The target is a bacterial surface-adhesin protein E-like domain-containing protein: MRQFLAIGILAFPFCAMANWSEYAVQPNGDVHFFDSSRIERQGNVVTVWTRVRYKTSIMAASSYQSRVRINCVDKSEAIVQSTFFSDREWEKPAMATNKNAKPAVPVQDKSPSARLMNLVCGL

The starting design is an 87-residue minibinder: DDSGYSYLNMELPGSDEIWEERIAEGERLIKKSKKYKIKKKTDDELVFYVDYEEKDEDDDGLLQVIENVIIKRTDDKVEVTVKYKVN

Modelled complex:
């Protein structure tokens, strides 16, 4: 098993350099990123880390990071983990971390989630 | 239907101190920006919102955006949610 550590199935990226790629800017100025170096694919499901930098802080949050699971066939997304930060650069201690997966919801047309889904699913 | 773009959902411990702190922050935001309107205010929930127009980044038209801020408590948590709805 030495060479795989490859460990195939357990291939969760770790230690790899993140590559935060901007994929959407909302009308309110919020900027959305995903980590193109940590895209996990299994069947029709893609799991990816995302970040949002808020243009203007809201309720003391200035940015967040999420782990998102996208079903490319159902066109649905589930936030499976999210962390909120008081600064815009994800550097300060987390304000809150939600580790309970949220139910999958349909991806809305013309949303940042739709753009992300199109990119990672090849739609 | 407004569930497609929830952009903040913080779950915090359900203490009276955290509830009061989050409500105070919400009320401070409402007071600072006269554009927010209170939609609901009870002993365990505060909902306020603003609507505005933003430029559609894909089109030349305008988007009608509704931002809802929801601060809610239950026995074991305080939850802050900000949702955007585009019409």
């Amino acid at each position: 098993m030495r060479q795989f550590l490859a460990i195939g199935i357990l291939a969760f990226p770790f230690c790899a350099m993140a590559n935060w790629s901007e994929y959407a800017v909302q009308p309110n100025g919020d900027v959305h990123f995903f980590d193109s170096s940590r895209i996990e694919r299994q069947g029709n499901v893609v799991t990816v880390w995302t970040r949002v930098r808020y243009k203007t802080s809201i309720m003391a949050a200035s940015s967040y990071q999420s782990r998102v699971r996208i079903n490319c066939v159902d066109k649905s997304e589930a936030i499976v983990q999210s962390t909120f930060f008081s600064d815009r650069e994800w550097e300060k201690p987390a304000m809150a971390t939600n580790k309970n997966a949220k139910p999958a919801v349909p991806v809305q047309d013309k949303s940042p989630s739709a753009r992300l889904m199109n990119l990672v699913c090849g739609l | 239907d407004d569930s497609g773009y929830s952009y903040l959902n913080m779950e915090l411990p359900g203490s009276d101190e955290i509830w009061e702190e989050r409500i105070a922050e919400g009320e401070r935001l409402i007071k600072k920006s006269k554009k927010y309107k209170i939609k609901k205010k009870t002993d365990d929930e505060l909902v306020f919102y603003v609507d505005y127009e933003e430029k559609d980044e894909d089109d030349d038209g305008l988007l009608q955006v509704i931002e809802n801020v929801i601060i809610k408590r239950t026995d074991d948590k305080v939850e802050v949610t900000v949702k955007y709805k585009v019409n």

The site combines target strands with the loop from Tyr54 to Ala60. The binder's strand 1 makes backbone hydrogen bonds to target Tyr54 and Asn98, while its Leu8 and Met10 rest on target Phe84. Helix 1 and strands 4 and 5 of the binder meet target Met59. Residues not marked as the target's belong to the binder.

Every structure and outcome here is computed by prediction, and none is measured. Each design is compared with the running best, initially the starting design.

Glu25Tyr + Asp58Ala gives a poorer predicted binder. Glu25, in helix 1, lay against target Met59, while Asp58, in a loop, had no consistent partner. The new complex cannot be placed reliably, so contacts cannot tell us which mutation matters.

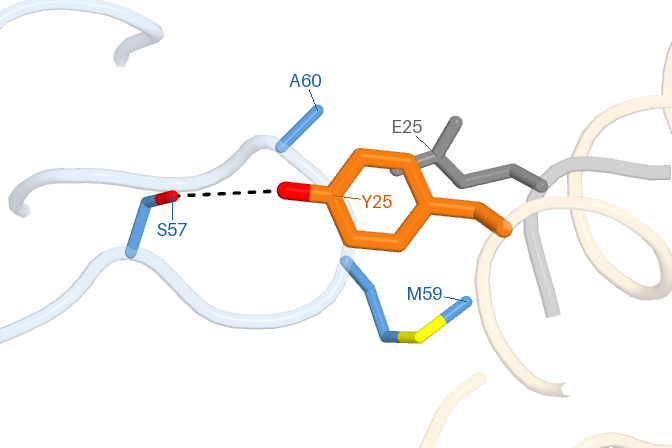
Glu25Tyr near target Ser57, Met59 and Ala60, with the old side chain gray, the new one orange and target residues blue. Each close-up shows one of several predicted models, with close polar atoms joined by dashes; the description keeps to bonds found in a majority of the models.

With Glu11Asp + Lys55Glu, computed binding is about unchanged, and the running best stays. In strand 1, the shorter Asp11 loses the backbone hydrogen bond to target Asn98 but keeps the salt bridge to target Lys102. Position 55, in strand 3, gives up only a faint touch on target Pro27. New packing by Tyr5 and Tyr7 may offset the losses.

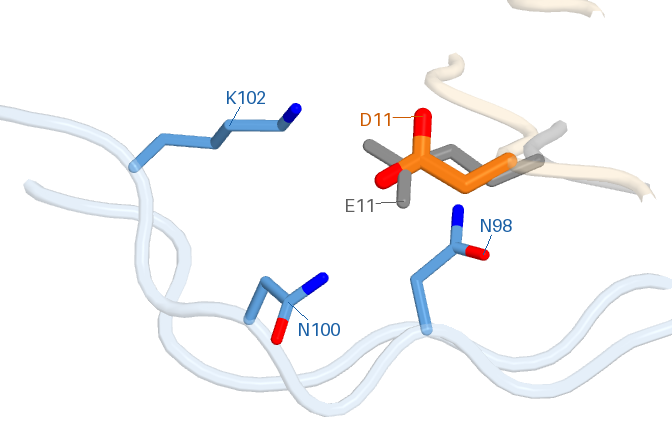
Glu11Asp beside target Asn98, Asn100 and Lys102.

Arg22Gln + Gly26Ile lowers computed binding. Both sit in helix 1, where Arg22 hydrogen-bonded to the backbone of target Met59 and Gly26 just grazed that residue. Isoleucine may need room that glycine left free, but the new arrangement is too uncertain to tell.

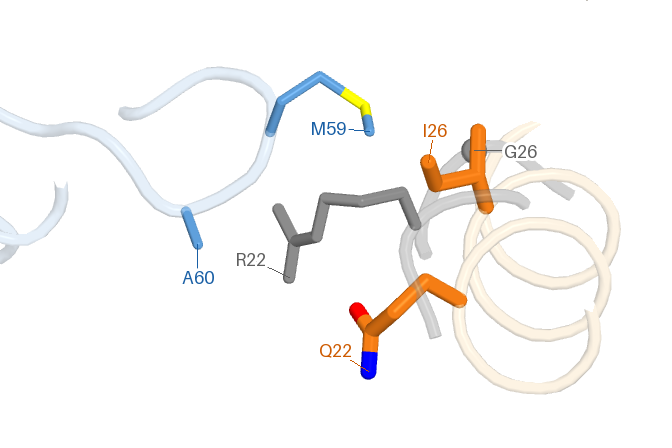
Arg22Gln + Gly26Ile, overlaid on the earlier pose, near target Met59 and Ala60.

Glu54Val + Val80Tyr makes a much poorer predicted binder. Glu54, in strand 3, leaned on target Pro27, and Val80, in strand 5, on target Met59. No dependable pose emerges; a large polar ring may fit badly where valine served.

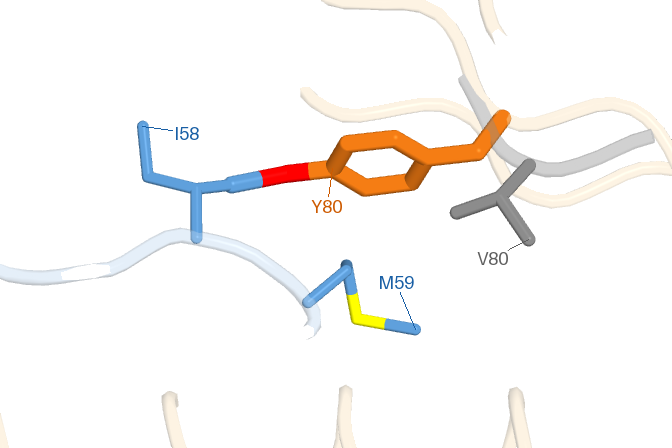
Val80Tyr beside target Ile58 and Met59.

Under Glu25Gly + Glu57Ile, computed binding drops sharply and the binder's placement becomes doubtful. Glycine removes the side chain that met target Met59 and may loosen helix 1. Loop residue Glu57 had no regular contact to lose.

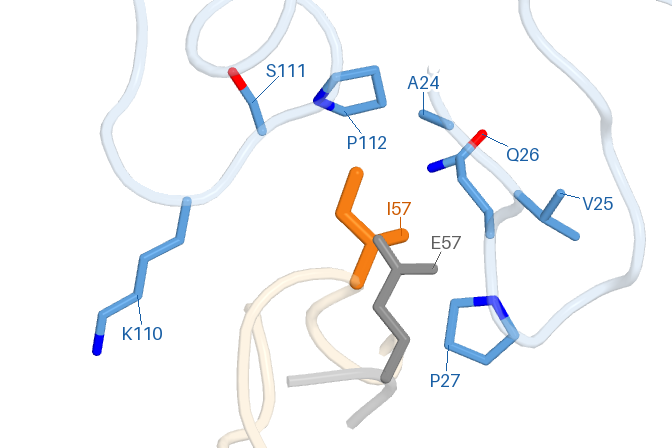
Glu57Ile near target Gln26, Pro27 and Lys110.

Ile71Phe + Glu79Gln also sends computed binding far down. Ile71, in strand 4, pressed on target Met59, whereas Glu79, in strand 5, only brushed target Lys102. Crowding of the methionine is plausible, though there is no trustworthy pose to check.

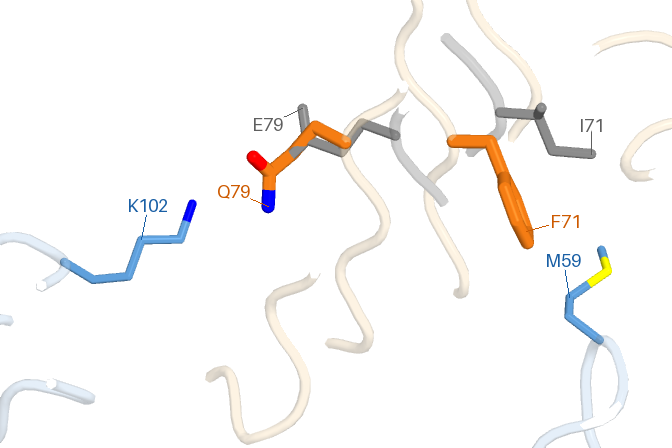
Ile71Phe + Glu79Gln with target Met59 and Lys102.

Phe48Tyr + Glu54Phe, both in strand 3, yields a far poorer predicted binder. One mutation adds a hydroxyl at the fringe of target Met59; the other replaces the acid lying on target Pro27. With the complex unresolved, the cause stays open.

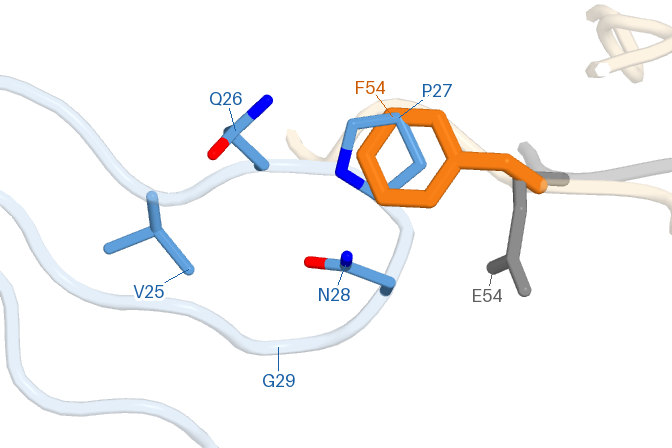
Glu54Phe, superimposed on the earlier pose, near target Gln26, Pro27 and Asn28.

For Glu25Pro + Tyr52His, computed binding falls steeply, without a clear pose. Proline lacks the backbone NH that a helix uses, so it may distort helix 1 beside target Met59. Tyr52, in strand 3, made no lasting target contact.

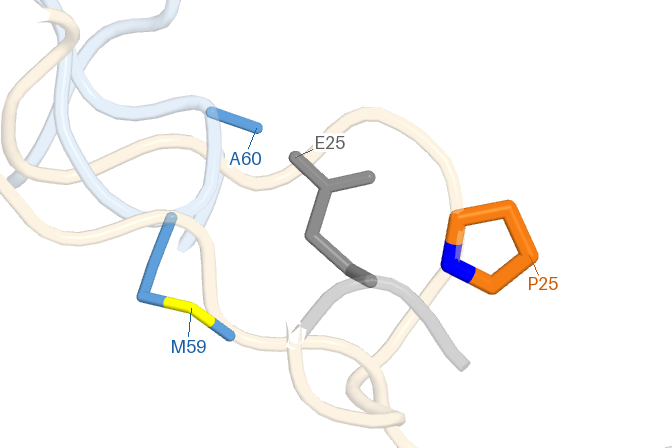
Glu25Pro, overlaid on the earlier pose, beside target Met59 and Ala60.

Tyr7Glu + Val82Lys is a poorer predicted binder. Tyr7, in strand 1, packed against target Tyr54 and bonded to it through the backbone; Val82, in strand 5, skimmed target Ile58. Charges probably suit these hydrophobic neighbours badly, although the new contacts are uncertain.

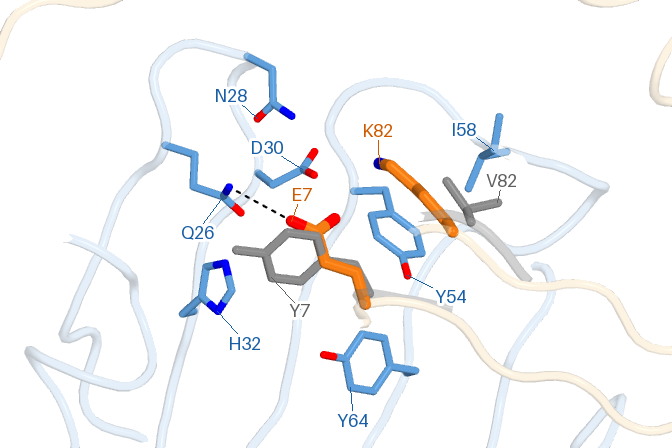
Tyr7Glu + Val82Lys near target Asp30, Tyr54 and Ile58.

After Asp59Ser + Ile71Tyr, computed binding goes down a long way, and no reliable complex forms. Serine cannot keep this loop's salt bridge to target Lys110. Both aromatic replacements of Ile71 accompany large losses, suggesting limited room beside target Met59.

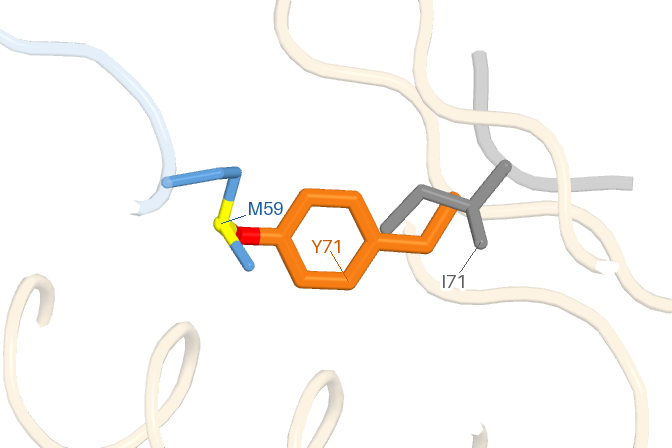
Ile71Tyr beside target Met59.

Ser6Asn + Arg22Met gives a much better predicted binder and becomes the running best. Position 6, in strand 1, has no stable target contact before or after. Met22 gives up arginine's hydrogen bond and only grazes target Met59, while Asp58 gains a salt bridge to target Lys110. These small changes do not readily explain so large a gain.

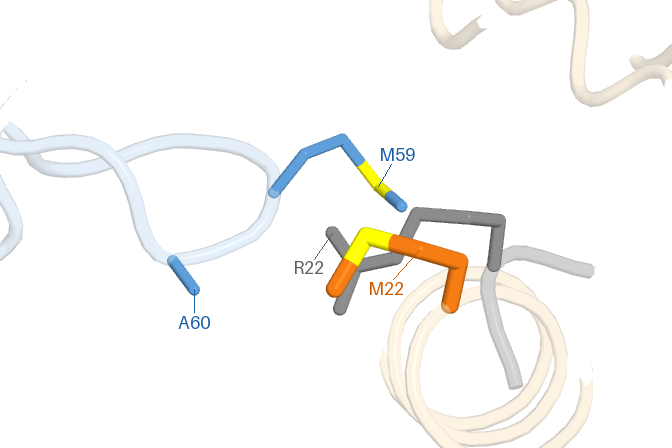
Arg22Met near target Met59 and Ala60.

With Glu11Ile + Gly26Tyr, computed binding plunges and the pose is unclear. Isoleucine removes the acid that paired with target Lys102, which aspartate had preserved. Tyrosine again puts bulk at position 26, next to target Met59. Either could be responsible.

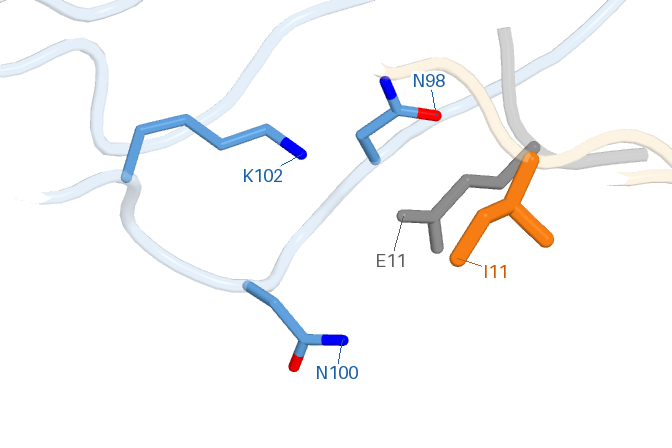
Glu11Ile, superimposed on the earlier pose, near target Asn98, Asn100 and Lys102.

Leu12Arg + Met22Asp raises computed binding and is carried forward as the running best. Arg12, in strand 1, rests on target Ala96 as leucine did, and Asp22 stays at the margin of target Met59. The binder shifts, however: Tyr7 loses its hydrogen bonds to target Asp30 and Tyr54, Asn6 gains bonds to target Gln26 and Asp30, and Leu8 packs against target Tyr54. The benefit may come from this reseating.

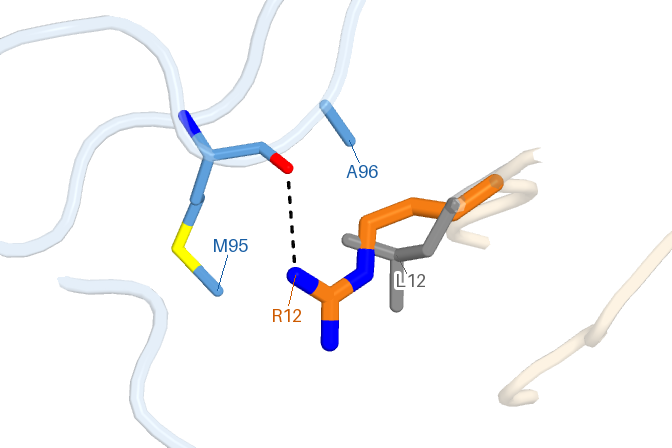
Leu12Arg beside target Met95 and Ala96.

Asn9Gln + Glu25Phe produces a much poorer predicted binder. Position 9, in strand 1, still brushes target Phe84 and Lys102, and Phe25 covers target Met59 and Ala60 as glutamate did. Yet Met10 and Arg12 leave target Ala96, and Leu63 leaves target Thr56, so the cost may be paid away from the mutations.

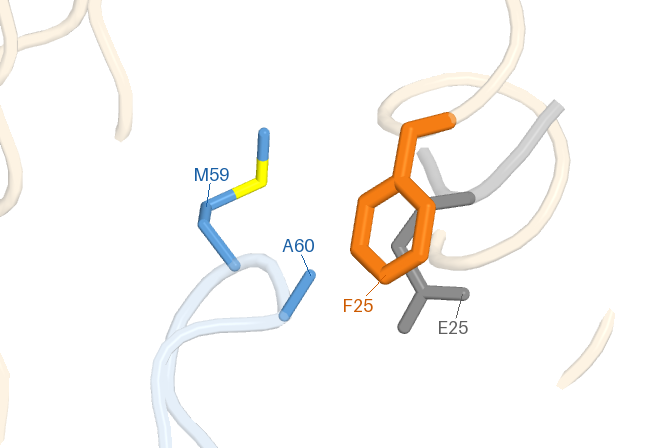
Glu25Phe beside target Met59 and Ala60.

Asp22Pro + Asp58Val takes computed binding far down. Valine forfeits the salt bridges that Asp58 makes in the running best with target Lys55 and Arg88. Pro22 still grazes target Met59 but may strain the helix. The binder moves, losing packing on target Ala96 and Thr56.

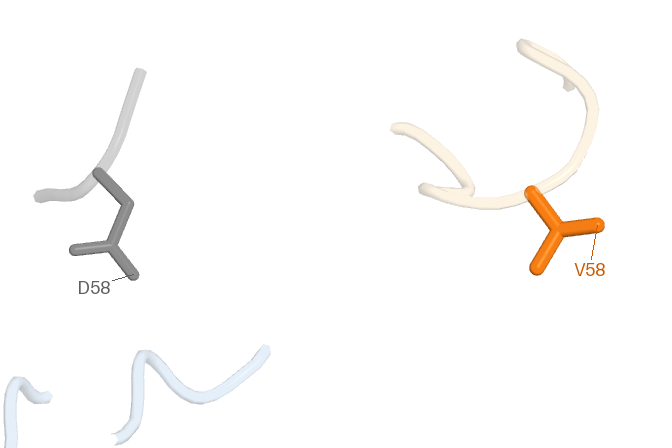
Asp58Val, with the old binder overlaid on the new pose and no target residue close enough to draw.

Computed binding under Leu63Gln + Val69Ile goes down. In strand 4, Ile69 keeps valine's contact with target Met59, but polar Gln63 hardly reaches target Lys55 and Thr56, where leucine packed. Glu67 also loses its hydrogen bond to the backbone of target Met59. New hydrogen bonds elsewhere apparently fail to compensate.

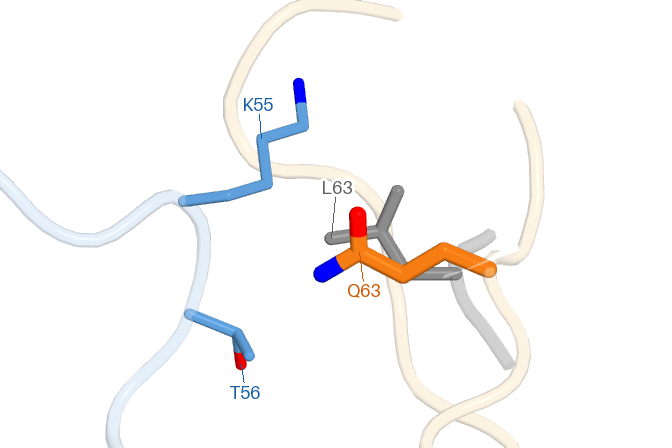
Leu63Gln beside target Lys55 and Thr56.

Glu11Tyr + Glu25Tyr is a far poorer predicted binder. Glu11 had only light contacts in this pose, whereas Tyr11 hydrogen-bonds to target Asn98 and Asn100; Tyr25 adds a bond to the backbone of target Ala60. Meanwhile Met10 leaves target Ala96 and Glu67 loses its bond to target Met59. Added hydrogen bonds need not improve the whole interface.

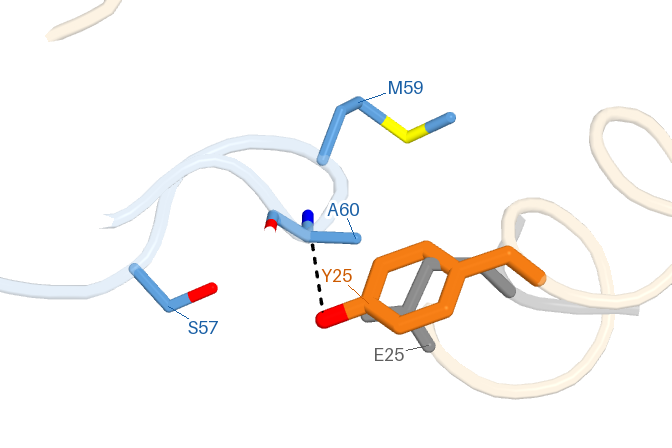
Glu25Tyr near target Ser57, Met59 and Ala60.

Phe48Trp + Val80Leu leaves computed binding roughly level and is not kept. Trp48 packs more fully on target Met59 than phenylalanine did, and Leu80 maintains valine's contact, but Ile71 loses touch with it. This looks like one hydrophobic contact traded for another.

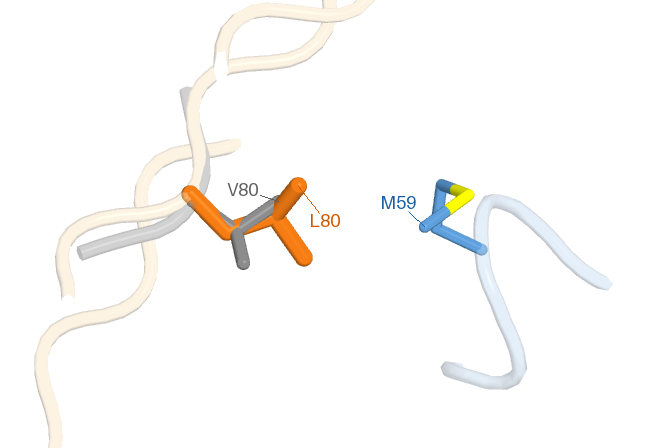
Val80Leu beside target Met59.

With Leu8Ala + Arg12Met, computed binding decreases. Leu8 lay against target Tyr54, Ile58 and Phe84; alanine only just reaches the tyrosine, probably leaving a hydrophobic gap. Met12 packs on target Met95 instead of Ala96, and Met10 also leaves that alanine.

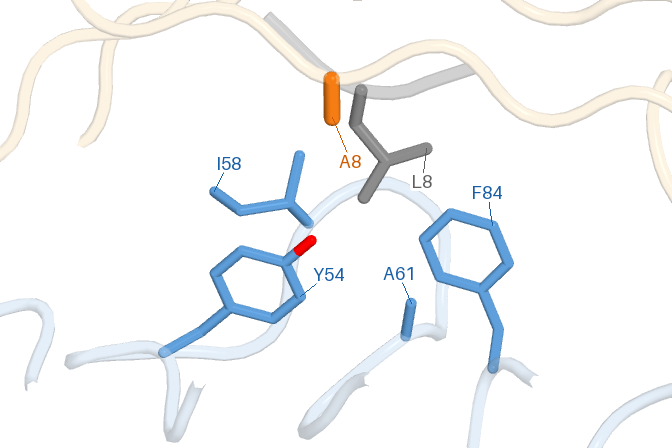
Leu8Ala among target Tyr54, Ile58, Ala61 and Phe84.

The best design overall carries Ser6Asn + Leu12Arg + Arg22Asp relative to the start. It is a far better predicted binder, with a confidently modelled interface: DDSGYNYLNMERPGSDEIWEEDIAEGERLIKKSKKYKIKKKTDDELVFYVDYEEKDEDDDGLLQVIENVIIKRTDDKVEVTVKYKVN

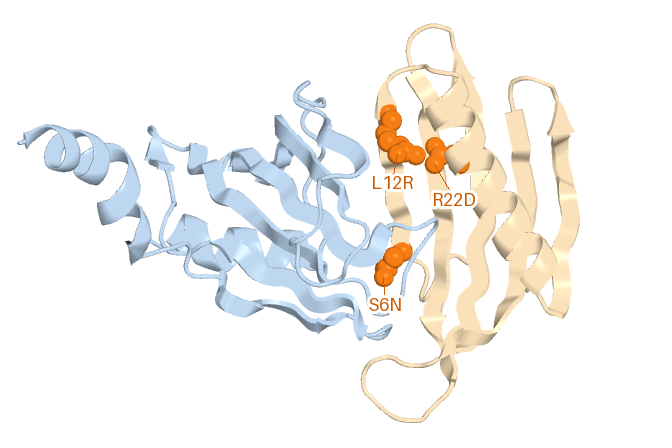
The final complex, target pale blue and binder pale orange, with side chains that differ from the start as orange spheres.

What the predictions favor is a hydrophobic centre with polar contacts around it, though paired mutations make each assignment an inference. Target Met59 is best met by aliphatic side chains at binder positions 69, 71, 80 and 82, with Glu25 alongside and Glu67 bonding to its backbone. Strand 1 supplies Leu8 for target Tyr54, Ile58 and Phe84, and Met10 for target Phe84, Met95 and Ala96, with Arg12 also on that alanine. Leu63, Val65 and Val86 provide nonpolar cover for target Thr56.

Around this centre, the favored arrangement has the hydrogen-bonding groups of Asn6 and Tyr84 facing target Asp30, and the acids Asp56 and Asp58 facing target Lys55, with Asp58 also reaching target Arg88. Position 22 does well without arginine's hydrogen bond, and position 11 fares best as an acid.

The predictions argue against aromatic rings at 71, tyrosine at 80, bulk at 26 and proline in helix 1. They also disfavor shrinking Leu8, making position 63 polar, or replacing Glu25, Glu54 or Asp58 with the uncharged residues tried here.